# Minibinder variants against a Suppressor of fused-like domain-containing protein from Eubacteriales

Target sequence: MDINKIIAKKELEVIGGKPKVFRYWDEKEKKSIDIMSCIDRPYTGVMSCATIGLSEYDIGMLSDNKKLRLELLGACDVTEELFPNIVSTTAFEIMERDNCGYGHIIPNVIQQYIYDCEMKHVYLVNPFLWNGFKSIEFEDRKVAWLLIIPISNEEKDYALVNGWNALETKFEEADIDIFNLRRKSIV

Starting binder: MRRVEFEFSDIEDPLEQLEAALDASKLYEKWRKRLGLSSDDDVVVIEDVDDDEDLEEKLRRAFRERR

This is the structural model for those sequences.
Amino acid sequence: MDINKIIAKKELEVIGGKPKVFRYWDEKEKKSIDIMSCIDRPYTGVMSCATIGLSEYDIGMLSDNKKLRLELLGACDVTEELFPNIVSTTAFEIMERDNCGYGHIIPNVIQQYIYDCEMKHVYLVNPFLWNGFKSIEFEDRKVAWLLIIPISNEEKDYALVNGWNALETKFEEADIDIFNLRRKSIV
Amino acid sequence: MRRVEFEFSDIEDPLEQLEAALDASKLYEKWRKRLGLSSDDDVVVIEDVDDDEDLEEKLRRAFRERR
């Protein structure tokens, strides 16, 4: 069975709705990735995006003596037409990394598309917006999902000094609108 | 950044749509690399899914018509 079809089926089962599939290429057209987009998921007015194929890339990580591979999730107000581009660019950055996972920051992936936005980077977290994105074990690898959360320069600096747990606590206390790409920085 | 959507006009089941779109995307990338081609369009529409014509030929025709 095709690993990417197993991944995509899980993404549709968990996110739901009517999927659209796009293939994205990086600037030099040397890398590409599929993104499934589902509008009005998990809530009306929100678009969910999920990568299909990032897990084909070895990022130098292990879990229980298996290669740990990733797929990305994102969710944003449906009016942010460039959000899938931000997801795809984040994936392209991860493809070139040796050690990437929960709590990591992928810099400048928003800044490339939206010049005057306070949100510049993305932060990788467990996919708390949905119930059911538990990792899948295959014979030679384990595939896990991470959610991207847009963050500002100030939020990035705060996390680098105080740790990601401290930043997440601030997000929870402020009840940030993670679907609003144009939200204000909380620090 | 360039993107292409794969749309099947006659498929109503979401899982069937998703799987067909993934097959089309994989074949599109294979053909694009082999032939050195690119498309100006954001959407590749595949029609007549009940026809016995295989997906590769449907995609090749759709790609040819957009050149």

All structures and effects on binding described here were predicted by computer, not measured.

## The binder's loop and first helix

The replacement p.Ser39Ala was predicted to be beneficial. Ser39, in a binder loop, had no stable contact with the target, whereas alanine rested against target Trp25 and hydrogen-bonded through its backbone to target Glu29. A methyl group probably suited the aromatic ring better than a hydroxyl did. Binder Ser25 also gained a backbone hydrogen bond to target Arg23, and this variant became the working design.

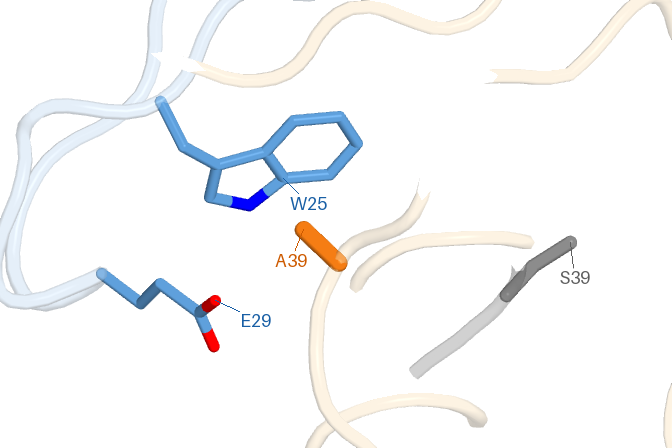
The p.Ser39Ala site by target Trp25 and Glu29, with the old binder overlaid on the new pose (old side chain gray, new orange, target residues blue). In every panel, a dashed line is a polar contact in that particular model; only those that persist from model to model count as bonds in the text.

Combining p.Gln17Asn and p.Leu18Phe in the first helix was predicted to be strongly deleterious. Gln17 had only grazed target Pro19, but Leu18 had nestled against target Ala8, Leu12 and Met36. The variant could not be placed reliably on the target. A rigid aromatic ring may have overfilled that hydrophobic site, although neither replacement was tested alone.

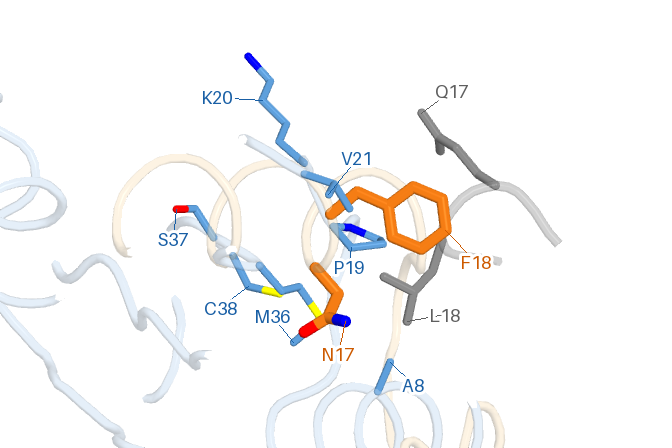
The p.Gln17Asn and p.Leu18Phe variant overlaid on the earlier pose, near target Ala8, Pro19, Val21 and Met36.

## The paired strand and neighbouring helix

In the binder's first strand, p.Glu5Leu was predicted to be neutral and was not kept. Leucine preserved glutamate's contact with target Phe22 and also reached target Lys20. Apparently either side chain could lie against the ring, and the extra hydrophobicity added little.

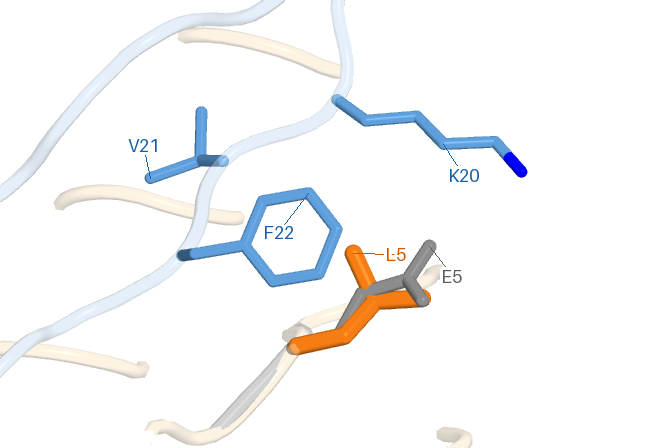
The p.Glu5Leu site beside target Lys20, Val21 and Phe22.

For p.Phe6Ala with p.Glu29Val, the predicted effect was strongly deleterious. Binder Phe6 had paired backbone to backbone with target Val21, while the helix residue Glu29 had lain against target Arg23 and Trp25, hydrogen-bonding to the latter. The binder adopted a different pose, with neither new residue in lasting contact. Alanine can make the same backbone bonds, so the phenyl ring may have supported the strand, but the loss of glutamate could equally have been responsible.

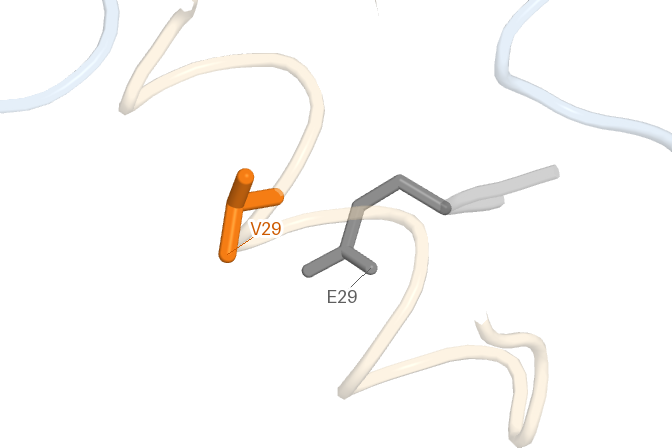
The p.Glu29Val site, with the old binder overlaid on the new pose and no target residue near enough to draw.

The conservative p.Arg2Lys was predicted to be neutral, leaving the working design unchanged. Both residues formed a backbone hydrogen bond with target Trp25, an interaction that does not require a particular side chain.

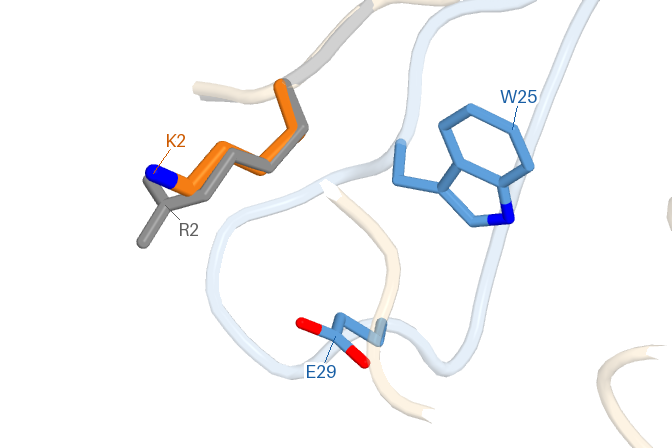
The p.Arg2Lys site near target Trp25 and Glu29.

A variant carrying p.Val4Ala and p.Glu29Asp was predicted to be strongly deleterious. Binder Val4 had paired with the backbone of target Arg23 and leaned on target Trp25. The binder relocated, with Ala4 meeting target Gly103 and Ala159, and Asp29 making no steady contact. Valine favors strands and covers more of a ring than alanine, so its removal plausibly loosened the original site, though the replacements were not separated.

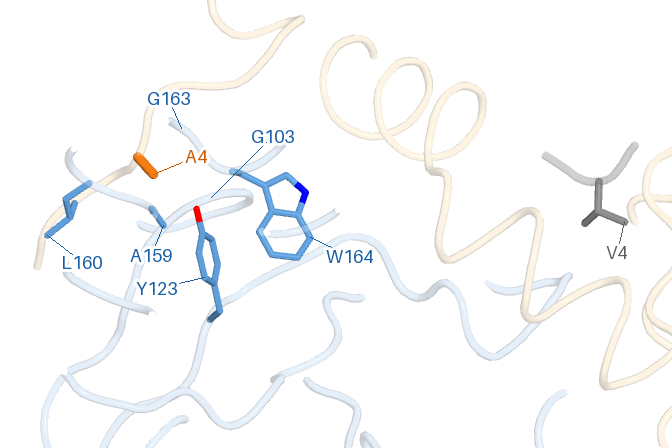
The p.Val4Ala site near target Gly103, Ala159 and Trp164, with the old binder overlaid on the new pose.

Paired instead with p.Met1Gln, p.Glu29Asp gave a variant predicted to be deleterious. Here Asp29 retained glutamate's contacts with target Arg23 and Trp25, so shortening it did not necessarily displace the binder. The N-terminal Met1 had touched target Trp25, Asn85, Phe92 and Tyr113. Glutamine hydrogen-bonded to target Asn85, Ser88, Thr89 and Tyr113 but left Trp25 and Phe92, and binder Ser25 lost its backbone bond to target Arg23. The new polar bonds may not have compensated for the lost hydrophobic contact.

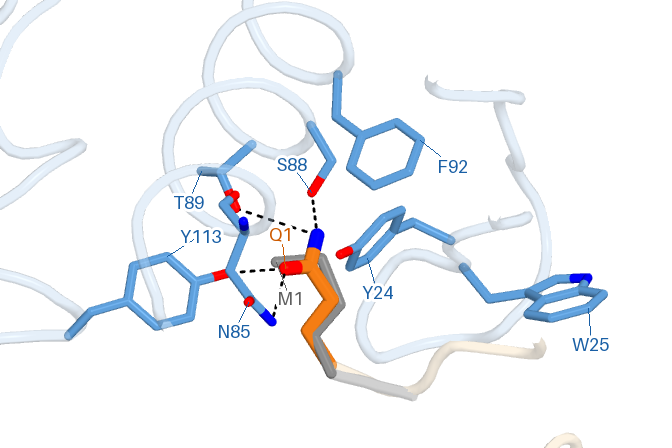
The p.Met1Gln site among target Tyr24, Asn85, Ser88, Thr89, Phe92 and Tyr113.

Together, p.Glu5Lys and p.Leu18Trp were predicted to be strongly deleterious. No dependable binding mode emerged to replace the contacts of binder Glu5 with target Phe22, or of Leu18 with its hydrophobic site. As with phenylalanine, bulk at position 18 was a plausible cause, but placing lysine near target Lys20 could also have contributed.

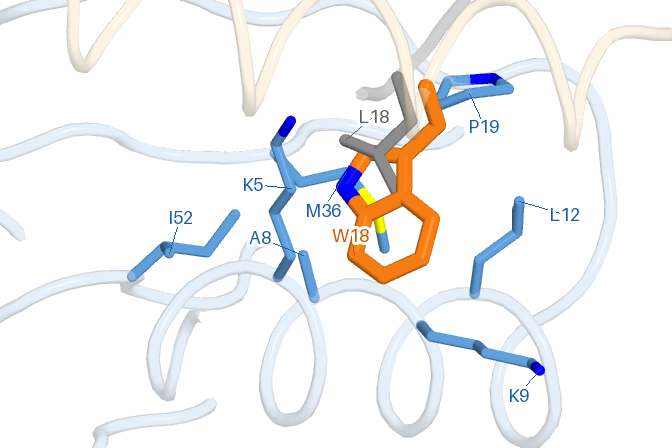
The p.Leu18Trp variant overlaid on the earlier pose, near target Ala8, Leu12, Met36 and Ile52.

## Along the first helix

The combination of p.Glu16Asp, p.Leu22Val and p.Glu29Arg was predicted to be strongly deleterious. Binder position 16 had no stable contact before or after. Leu22 had sat against target Lys5, Asp34 and Ile52, but in the new pose Val22 touched target Asn126 and Arg29 found no partner. Valine's shorter reach and repulsion between binder Arg29 and target Arg23 were both possible explanations.

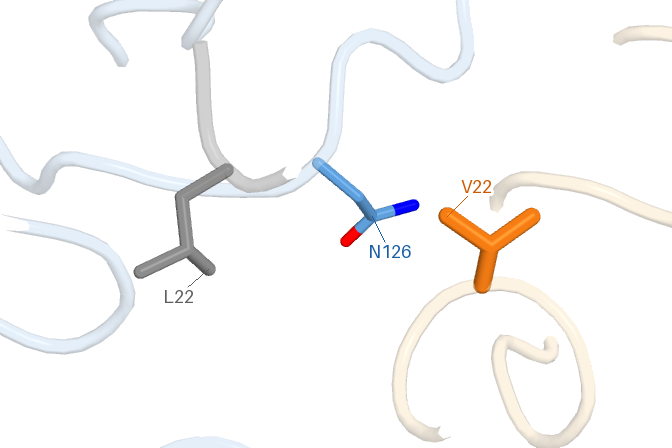
The p.Leu22Val site by target Asn126, with the old binder overlaid on the new pose.

Introducing p.Val4Leu, p.Leu18Val and p.Asp23Ala was also predicted to be strongly deleterious. The pose shifted and all three binder positions lost their contacts, including the strand pairing at position 4, the hydrophobic fit at 18 and the salt bridge from Asp23 to target Lys5. Binder Phe6, Glu19 and Arg32 also came away from target Val21, Lys5 and Trp25, respectively. With strand and helix both disturbed, no single replacement could be blamed.

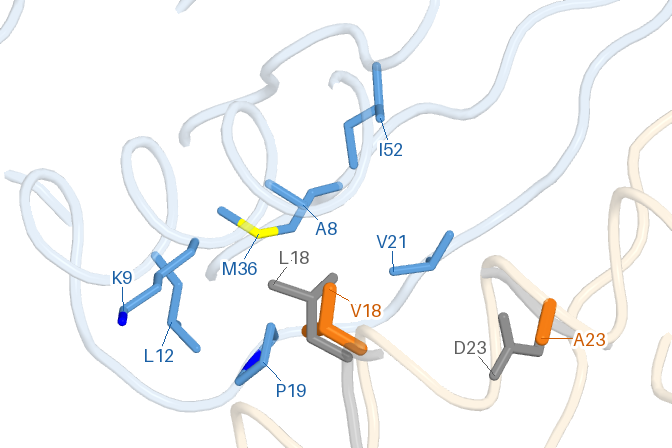
The p.Leu18Val and p.Asp23Ala sites, with target Ala8, Lys9, Leu12, Met36 and Ile52.

The pair p.Gln17Leu and p.Leu27Ile was predicted to be beneficial and joined Ala39 in the working design. Where binder Gln17 had skimmed target Pro19, leucine lay against target Lys18, presumably along the hydrocarbon part of that side chain. Binder Pro14 moved from target Pro19 to Leu12. Position 27 had no steady target contact in either form, which made Leu17 the likelier contributor, though an effect of Ile27 on the fold remained possible.

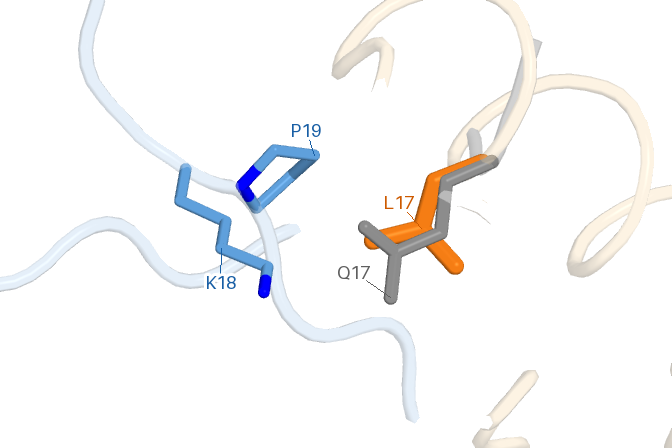
The p.Gln17Leu site beside target Lys18 and Pro19.

A variant with p.Pro14Ala, p.Leu22Val and the reversion p.Ala39Ser was predicted to be strongly deleterious. Binder Ala14 only brushed target Leu12, where proline had made firm contact. Val22 lost target Asp34 and scarcely reached Ile52, again suggesting that valine was too short. Ser39 still touched target Trp25 but lost the backbone bond to target Glu29, undoing part of the earlier gain. New contacts elsewhere, including a salt bridge from binder Lys26 to target Asp2, evidently did not compensate.

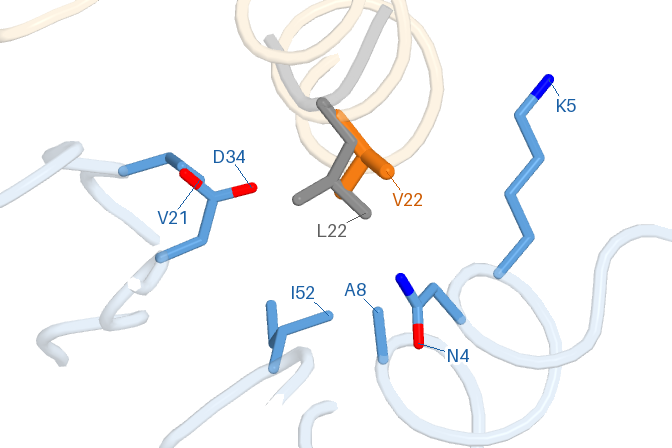
The p.Leu22Val site near target Lys5, Ala8, Asp34 and Ile52.

Next, p.Leu22Met with p.Ser25Ile was predicted to be deleterious. Methionine turned from target Asp34 and Ile52 toward Asn4, Lys5 and Ala8. Binder Ser25 had hydrogen-bonded to target Arg23 and Asp34; isoleucine touched both without those bonds, probably a poor exchange between charged groups. Binder Phe6 also lost its pairing with target Val21, while salt bridges formed from binder Glu5 to target Lys20 and from binder Glu19 to target Lys9.

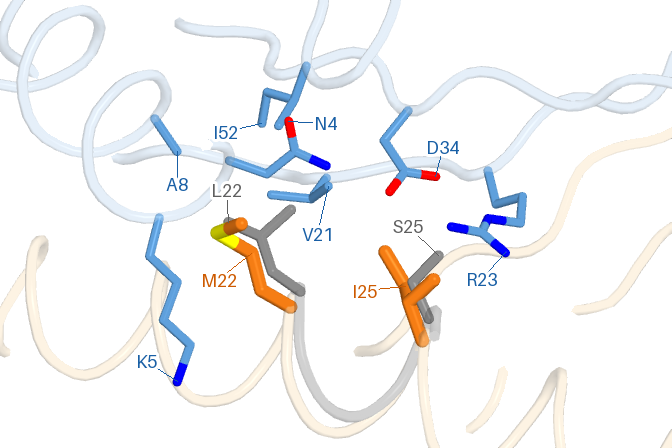
The p.Leu22Met and p.Ser25Ile sites, with target Lys5, Ala8, Arg23, Asp34 and Ile52.

Alone, p.Leu15Met was predicted to be neutral and was not carried forward. Methionine covered target Lys9 and Leu12 as leucine had, suggesting that either hydrophobic chain fitted. Nearby changes, including a salt bridge from binder Glu19 to target Lys9 and the loss of binder Pro14's contact with target Leu12, brought no net advantage.

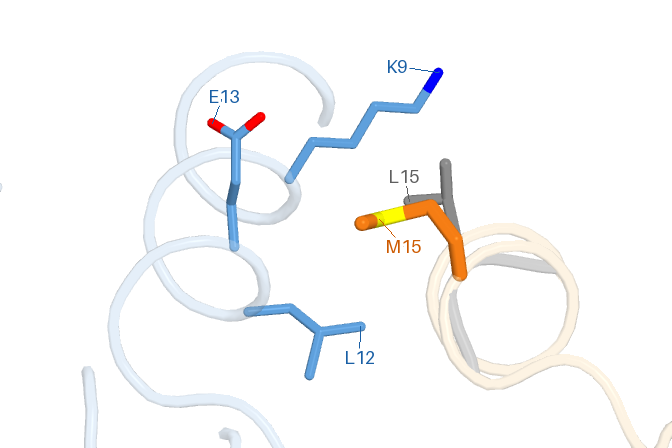
The p.Leu15Met site beside target Lys9, Leu12 and Glu13.

## The strand, loop and second helix

Combining p.Arg2Lys, p.Asp40Glu and p.Ala62Phe was predicted to be beneficial, and all were kept. Binder Lys2, previously neutral alone, preserved the backbone bond to target Trp25. Neither loop position 40 nor position 62 in the second helix made steady target contact before or after. Binder Met1 gained contacts with target Asn85 and Ser88, but the contacts did not reveal which replacement helped, or why.

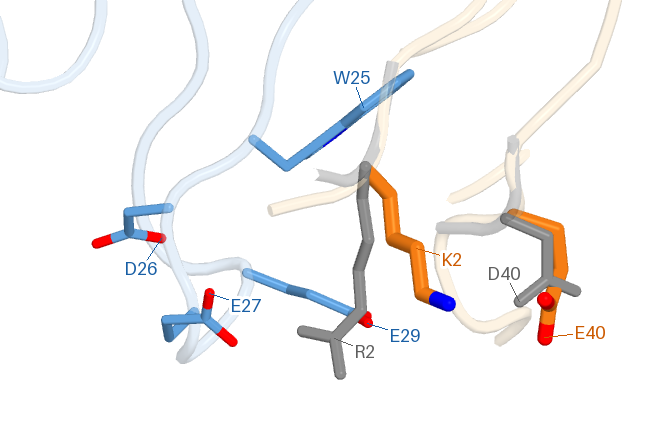
The p.Arg2Lys and p.Asp40Glu sites, with target Trp25, Asp26, Glu27 and Glu29.

## The interface as a whole

The best design overall carried p.Arg2Lys, p.Gln17Leu, p.Leu27Ile, p.Ser39Ala, p.Asp40Glu and p.Ala62Phe. It was predicted to be a large improvement on the start, with a confidently modelled interface.

Final binder: MKRVEFEFSDIEDPLELLEAALDASKIYEKWRKRLGLSAEDDVVVIEDVDDDEDLEEKLRRFFRERR

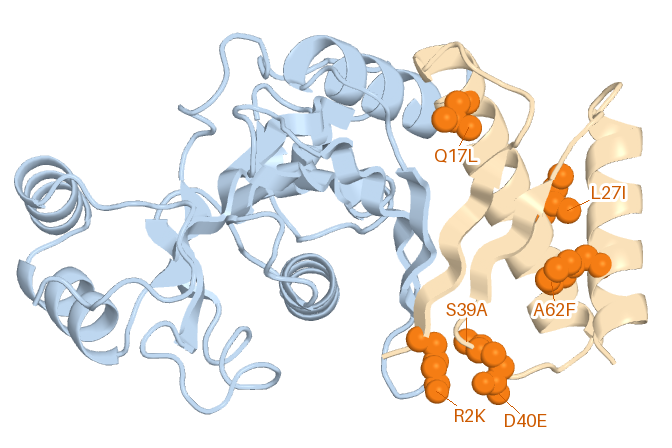
The final complex, with the target pale blue, the binder pale orange and side chains that differ from the start as orange spheres.

The predictions favored a binder strand pairing through positions 2, 4 and 6 with target Trp25, Arg23 and Val21, retaining Val4 and Phe6, with hydrophobic Met1 against target Phe92. Around target Trp25, they favored a small nonpolar residue at binder position 39 and glutamate at 29, with binder Arg32 bridging to target Glu29.

Along the binder helix, they favored leucine at 18 against target Ala8, Leu12 and Met36, at 22 against target Ile52, and probably at 17 against target Lys18. Polar residues suited the charged sites: binder Ser25 by target Arg23 and Asp34, and binder Asp23 by target Lys5. Binder positions 2, 5 and 15 tolerated lysine, leucine and methionine, respectively.

The predictions argued against aromatic residues at binder position 18, valine at 18 or 22, glutamine at 1, isoleucine at 25, and removing the negative charge at 29. Each warning came from combined replacements, so its individual weight remained uncertain.